The binder covers a surface of the bacterial peptide methionine sulfoxide reductase MsrA where helices meet loops and a short stretch of strand. This patch mixes hydrophobic side chains with charged groups and exposed backbone.

The target sequence is: MNEEVSVLAGGCFWGLEYLLSELSGVMKTEVGYLSGELENPKYEDVKTGRSGHVESVRARFNVDILSYSELLDYFFSIHDPTTYMRQMNDIGSQYRSVIFYMDDRQRMDALKAVDRAYKNWGKKIVTEIAPFKIFWLAEEYHQKYLIKNPGGYNCHYIRKF

The starting binder is a nanobody of 122 residues: QWQLVESGGGLVQAGGSLRLSCTASGFSVQYVPMGWYRQTAGNEREWVAFIYNSGTINYADSVKGRFTISRDNAKNTVYLQMNSLKPEDTAVYYCAAKVVTARGGLTERDYWGQGTPVTVSS

The predicted pose of the binder on its target:
């Protein structure tokens, strides 16, 4: 089985994880924090918006079914990448849009995906493209939250352009 | 040509067991969230059990501990094992799949079987 890992941020990780987990080819998802300097961050640290960390989803996917480029196009269809330091009603740096690349090929694919997203959104794409360093796994309560709690808070949906 | 075919429904006495099967064609059950809903006359379809791509499973509170969802990837089939059946479990049971694909463009489709009736007599 030919697998790849992505780490993506685009608002509250509950809704982002849920929609990523539904995409054909995605086999596993985990939610977590990264990009800030605080080590061993907890949700209480991150929710202040002052830790530098962003709520993120790490996804493992089968590249025979779903390419990284296709995953990124989906990513840009399930969150608003045009709003600085916010996602819908969730305001704060922890909700910013970020692609964390694992290697140069992912970085190049991300740059191309931003160009495609601009054509669809018609606005500046504010998504950061940053190198992946370390992923801090979030508390078990947050993992697969909307699968476990279908009526829970969710501001994510699939947009059609 | 994506299709879901259910089987295994019927009449059973309270306390009994049934196993429902749902065989998919046109996609692999391994990569698609799948599950079961049920519906009684005059009511909305009620979620029962779901198995996600990752193998994560969730059950409605009303069936937890009595029903088990599983899948067999080689047979491309999802099962619902229903034990300790109660008259309240009487319904038409529907297999469902939520298929979201990005290859060749984004598509999102819900697929439903035709339903298989289950009657639990007291």
């Amino acid at each position: 089985m030919n697998e790849e890992v992505s780490v993506l941020a685009g608002g509250c990780f509950w809704g982002l994880e849920y929609l990523l987990s539904e995409l054909s080819g995605v086999m596993k998802t985990e939610v977590g924090y990264l990009s800030g300097e605080l080590e061993n961050p907890k949700y209480e640290d991150v929710k202040t918006g002052r830790s530098g960390h962003v709520e993120s989803v790490r996804a493992r996917f089968n590249v025979d079914i779903l390419s990284y480029s296709e995953l990124l196009d989906y990513f840009f269809s399930i969150h608003d990448p045009t709003t600085y330091m916010r996602q819908m009603n969730d305001i704060g740096s922890q909700y910013r849009s970020v692609i964390f690349y694992m290697d140069d090929r992912q970085r190049m694919d991300a740059l191309k995906a931003v160009d495609r997203a601009y054509k669809n959104w018609g606005k500046k794409i504010v998504t950061e493209i940053a190198p992946f360093k370390i992923f801090w796994l979030a508390e078990e309560y947050h993992q697969k939250y909307l699968i476990k709690n279908p009526g829970g808070y969710n501001c994510h949906y699939i947009r059609k352009f | 040509q994506w299709q879901l075919v259910e089987s295994g429904g019927g009449l059973v006495q309270a306390g009994g067991s049934l196993r429902l099967s749902c065989t998919a064609s046109g996609f692999s059950v391994q990569y698609v969230p799948m599950g079961w809903y049920r519906q009684t006359a005059g009511n909305e379809r009620e979620w029962v059990a779901f198995i996600y791509n990752s193998g994560t499973i969730n059950y409605a509170d009303s069936v937890k501990g009595r029903f088990t969802i599983s899948r067999d990837n080689a047979k491309n089939t999802v099962y619902l094992q229903m034990n300790s059946l109660k008259p309240e479990d009487t319904a038409v049971y529907y297999c469902a799949a939520k298929v979201v694909t990005a290859r060749g463009g984004l598509t999102e489709r819900d697929y439903w079987g035709q339903g298989t009736p289950v009657t639990v007599s007291s």

Residues are numbered sequentially along each chain, without an antibody scheme. The binder's CDR1 lies against target Met27, Asn62 and Ile65, its CDR2 reaches Tyr18, Lys144 and Ile147, and its CDR3 spans Glu22, Glu70, Tyr74 and Ile158. All structures and shifts in binding are computed, and none has been checked by experiment. Each variant is built on the best design so far, called the template, and every change is in the binder.

With the starting design as the baseline, Ser54Ile with Val100Ile raises predicted affinity for the target. Ser54 only grazes the surface, whereas Ile54 settles against target Ser21, Met27, Lys28, Lys144 and Ile147. Ile100 retains the valine's contacts with target Glu22, Leu23 and Ser24 but loses Tyr74. Added hydrophobic burial at position 54 is a plausible explanation, although the two effects cannot be separated. Both changes enter the template.

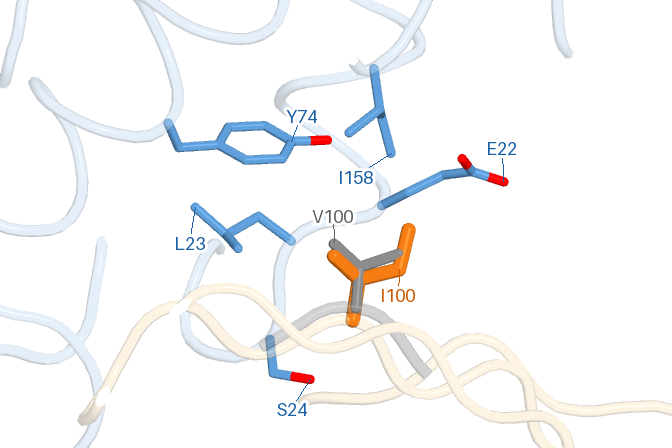
Val100Ile, with the old side chain in gray, the new one in orange, and target Glu22, Leu23, Ser24 and Tyr74 in blue. Only one of the repeated predictions is pictured each time, with dashes for its possible hydrogen bonds; the text goes by what most predictions agree on, which may be fewer bonds.

The variant carrying Ile54Val and Arg103Thr is predicted to bind less strongly. The shorter valine no longer reaches target Ile147. Threonine replaces the arginine's salt bridge to target Glu70 with a hydrogen bond and gives up the bond to the Asp64 backbone. Either loss of reach could account for the result, and neither change is kept.

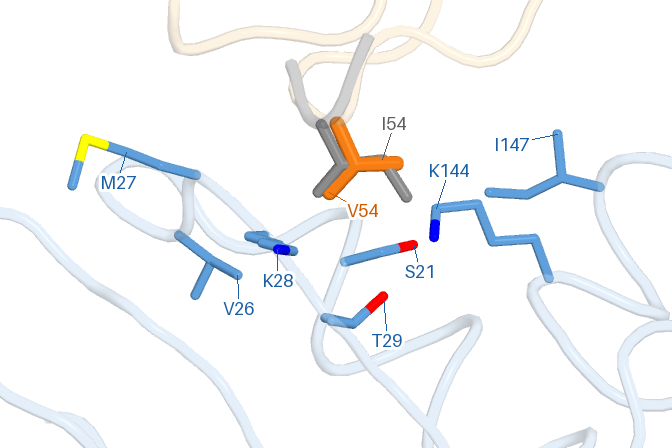
Ile54Val beside target Ser21, Met27, Lys28, Lys144 and Ile147.

Modelled binding strength for Val99Ser with Ile100Lys is lower than for the template. Position 99 stays at the margin of the interface. Lys100 gains a salt bridge to target Glu22 and contacts with Tyr74 and Ile158, but binder Lys98 loses its own bridge to Glu22. The new lysine may therefore merely displace an existing partner while bringing charge into a partly hydrophobic site. The template stands.

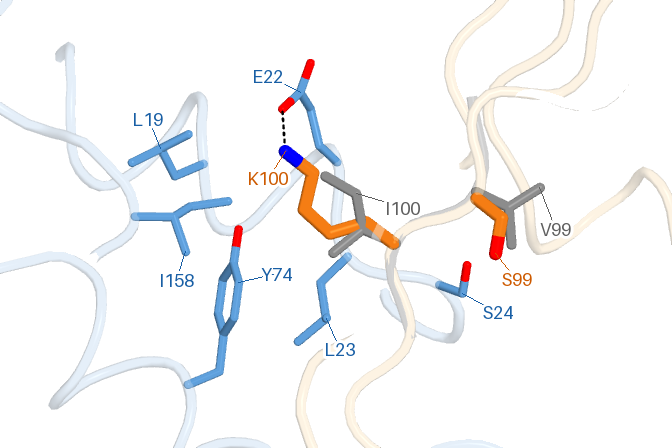
Ile100Lys and Val99Ser near target Glu22, Leu23, Ser24 and Tyr74.

Thr56Ala with Ala102Met strengthens computed binding to the target. Alanine at position 56 touches target Lys144 and Ile147 just as threonine does. At position 102, where alanine meets only target Glu70, methionine extends along the helix to Asp73 and Tyr74. Its flexible, nonpolar side chain suits an aromatic neighbour and may supply the gain. Both changes are carried forward.

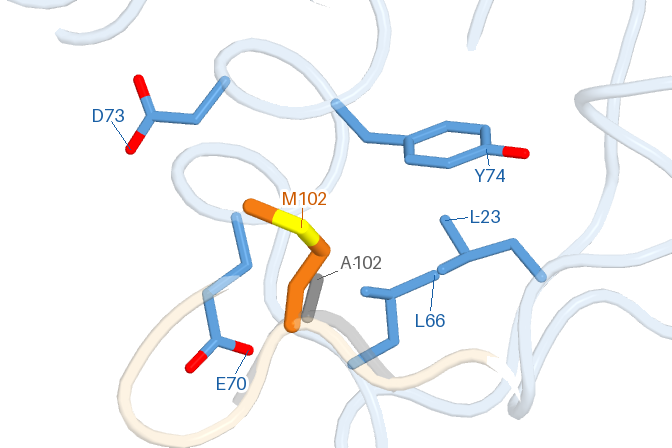
Ala102Met among target Leu23, Glu70, Asp73 and Tyr74.

Relative to this template, Ala56Thr with Glu108Val keeps predicted affinity near baseline. The restored threonine has the same target partners as alanine. Val108 loses the salt bridge to target Lys160 and most of the contact with Ile158. Unless the changes offset each other, neither that bridge nor the choice between alanine and threonine matters much. The template is retained.

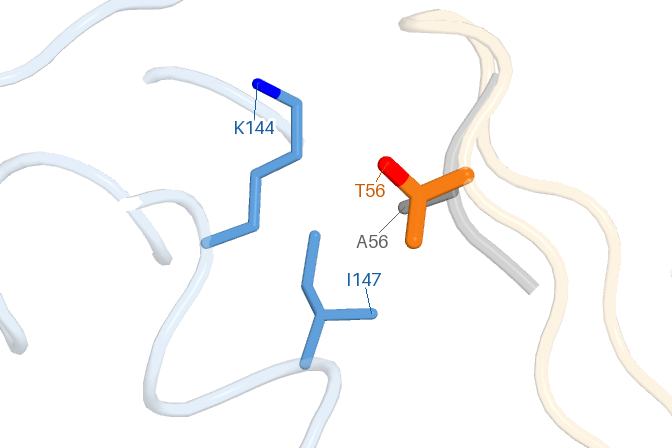
Ala56Thr next to target Lys144 and Ile147.

The variant combining Tyr31Phe and Met102Arg is expected to bind less strongly. Phenylalanine preserves the ring's packing and adds a backbone hydrogen bond with target Gly25, but it lacks the hydroxyl that bonds to Asn62. Arg102 lies against the same target residues as methionine, so any cost there may come from placing a charge on that surface. Both changes are discarded.

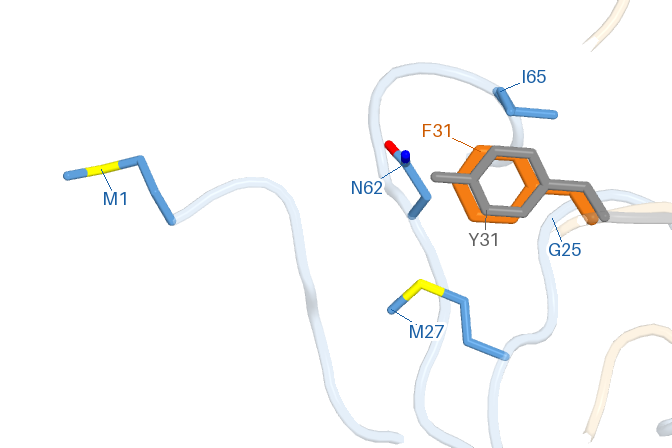
Tyr31Phe with target Gly25, Met27, Asn62 and Ile65.

Computed binding strength for Asn53Tyr with Ile54Asp is far lower than for the template. Tyr53 exchanges the asparagine's hydrogen bonds to the target backbone for packing against Ser21, Val26, Met27 and Lys28. Asp54 forms a salt bridge with target Lys144 but abandons the isoleucine's other partners. An ion pair is probably poor compensation for that broad packing, though the bulky tyrosine may also contribute. The template is unchanged.

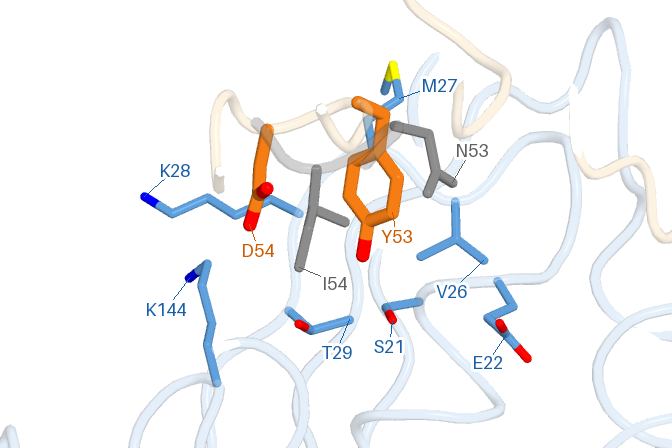
Asn53Tyr and Ile54Asp facing target Ser21, Val26, Met27, Lys28 and Lys144.

Thr101Ile with Arg103Lys leaves predicted binding essentially unchanged. Position 101 hardly meets the target with either side chain. Lys103 keeps the hydrogen bond to the backbone of target Ile65, loses that to Asp64 and pairs with Glu70, which suggests that another long, positive side chain can stand in for arginine. The variant is not adopted.

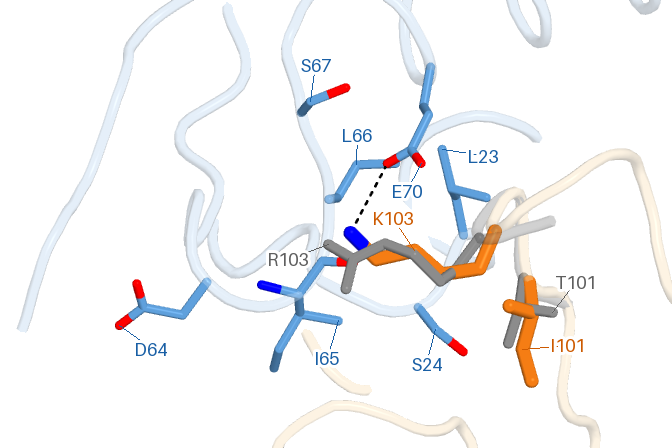
Arg103Lys and Thr101Ile near target Ser24, Asp64, Ile65 and Glu70.

Against the same template, Ile57Leu with Arg103Lys holds modelled affinity at about baseline. Leucine, like isoleucine, only brushes target Ile147. Here Lys103 makes neither of the arginine's bonds to the target backbone, yet it rests on Ile65 and bridges to Glu70. Charge and reach thus seem more relevant than those hydrogen bonds. Again the template stays.

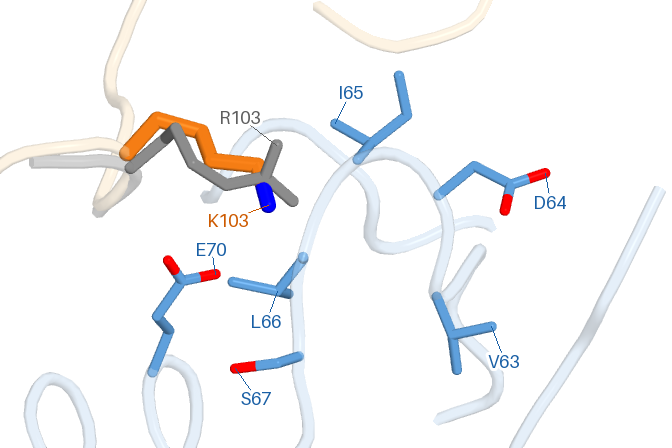
Arg103Lys alongside target Asp64, Ile65 and Glu70.

The variant with Asn53Pro and Ile57Thr is predicted to bind more strongly. The contacts do not explain this: proline gives up hydrogen bonds to the backbone of target Ser21, Leu23 and Val26, and Thr57 remains as peripheral as isoleucine. Proline restricts backbone motion and might hold CDR2 in a favorable shape, but this is conjecture. Both changes join the template.

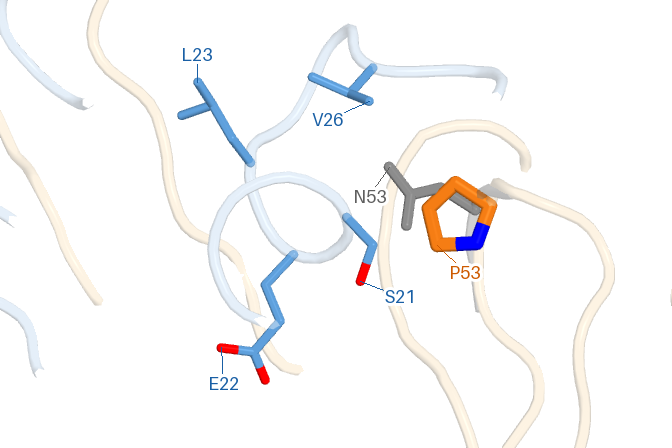
Asn53Pro opposite target Ser21, Glu22, Leu23 and Val26.

Predicted binding strength for Tyr31Ser with Gly104Tyr falls far below that of the new template. Serine cannot reproduce the ring's packing against target Gly25, Met27, Asn62 and Ile65, or its hydrogen bond to Asn62. Tyr104 finds no lasting partner, and replacing glycine may strain CDR3. Binder Pro33 and Lys98 also lose interactions with target Glu22, which suggests a wider disturbance. Neither change is retained.

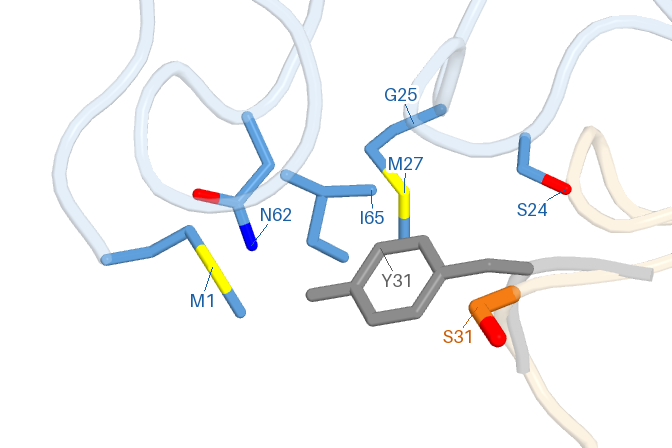
Tyr31Ser beside target Ser24, Gly25, Met27, Asn62 and Ile65.

Tyr31Thr with Ile54Met weakens modelled binding to the target. Of the tyrosine's partners, threonine keeps only target Ile65. Met54 shifts toward target Thr29, holding Lys28 and Lys144 but leaving Ser21, Met27 and Ile147. Both positions lose packing, and hydrophobicity alone may not replace the branched shape of isoleucine. The variant is set aside.

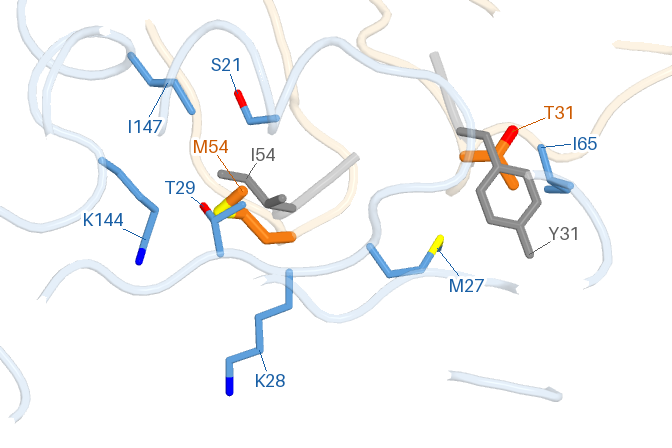
Ile54Met and Tyr31Thr with target Met27, Lys28, Thr29, Ile65 and Lys144.

With the template as the baseline, Asn58Leu with Met102Ala sharply lowers computed affinity. Leucine cannot make the asparagine's hydrogen bond to the backbone of target Ile147 and touches Pro150 instead. Ala102 withdraws from target Leu23, Asp73 and Tyr74, keeping only Glu70. This agrees with a useful role for methionine, although position 58 may share the cost. The template keeps both of its residues.

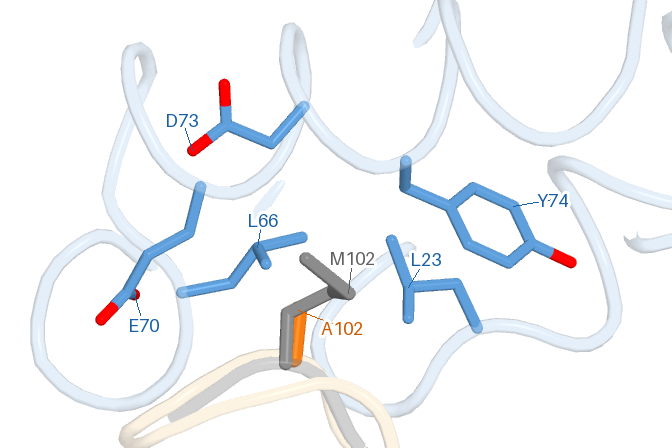
Met102Ala facing target Leu23, Glu70, Asp73 and Tyr74.

The variant bearing Tyr52Arg and Ile100Glu is expected to bind much less strongly. Its position on the target cannot be modelled reliably, so its contacts are unknown. In the template, Tyr52 lies against target Tyr18 and Ile147, and Ile100 against Glu22 and Leu23. Charges may suit neither site, and Glu100 could repel target Glu22. The changes are dropped.

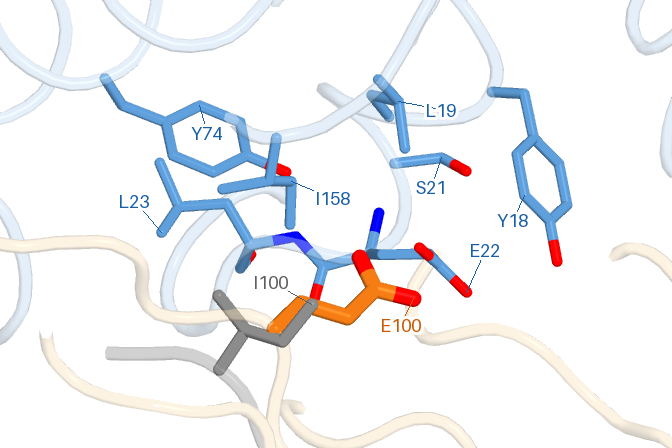
Ile100Glu, with the variant laid onto the template's pose, near target Tyr18, Glu22, Leu23 and Tyr74.

Modelled binding strength for Ile100Asn with Arg103Lys is far lower than for the template. Asn100 still bonds to target Ser24 through its backbone but no longer packs against Glu22 and Leu23, while Lys103 preserves the arginine's interactions. Since lysine is tolerated there in earlier variants, lost nonpolar packing at position 100 is the likelier cause. The template remains.

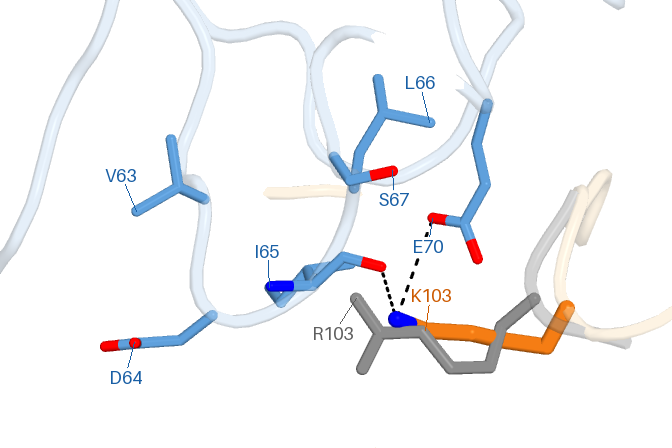
Arg103Lys near target Asp64, Ile65, Leu66 and Glu70.

The best design overall carries Asn53Pro, Ser54Ile, Thr56Ala, Ile57Thr, Val100Ile and Ala102Met. It is predicted to bind far better than the starting nanobody, and its interface is modelled with confidence.

Its sequence is: QWQLVESGGGLVQAGGSLRLSCTASGFSVQYVPMGWYRQTAGNEREWVAFIYPIGATNYADSVKGRFTISRDNAKNTVYLQMNSLKPEDTAVYYCAAKVITMRGGLTERDYWGQGTPVTVSS

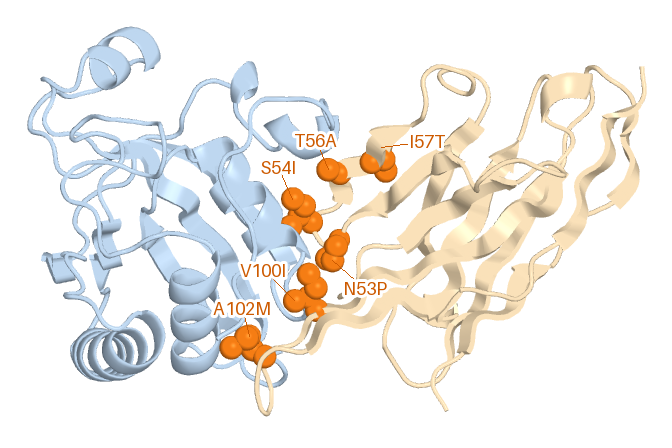
The final complex, with the target in pale blue, the binder in pale orange and side chains that differ from the start as orange spheres.

For this surface of MsrA, the predictions favor well-fitted, largely nonpolar side chains supported by selected polar contacts, although paired changes make each assignment an inference. In CDR1 they favor tyrosine at position 31, covering target Met27 and Ile65 and bonding to Asn62. In CDR2 they favor isoleucine at 54, spanning target Met27 and Ile147, with aromatic Tyr52 and hydrogen-bonding Asn58 preserved and Pro53 and Thr57 taken together. In CDR3 they favor a branched hydrophobic residue at 100 against target Leu23, methionine at 102 reaching Tyr74, and long positive side chains at 98 and 103 for target Glu22 and Glu70. Binder positions 56, 101 and 108 appear more permissive. The predictions disfavor shrinking the side chains at 31 and 102, placing charge at 54 or 102, and making position 100 polar or charged, even where a new salt bridge becomes possible.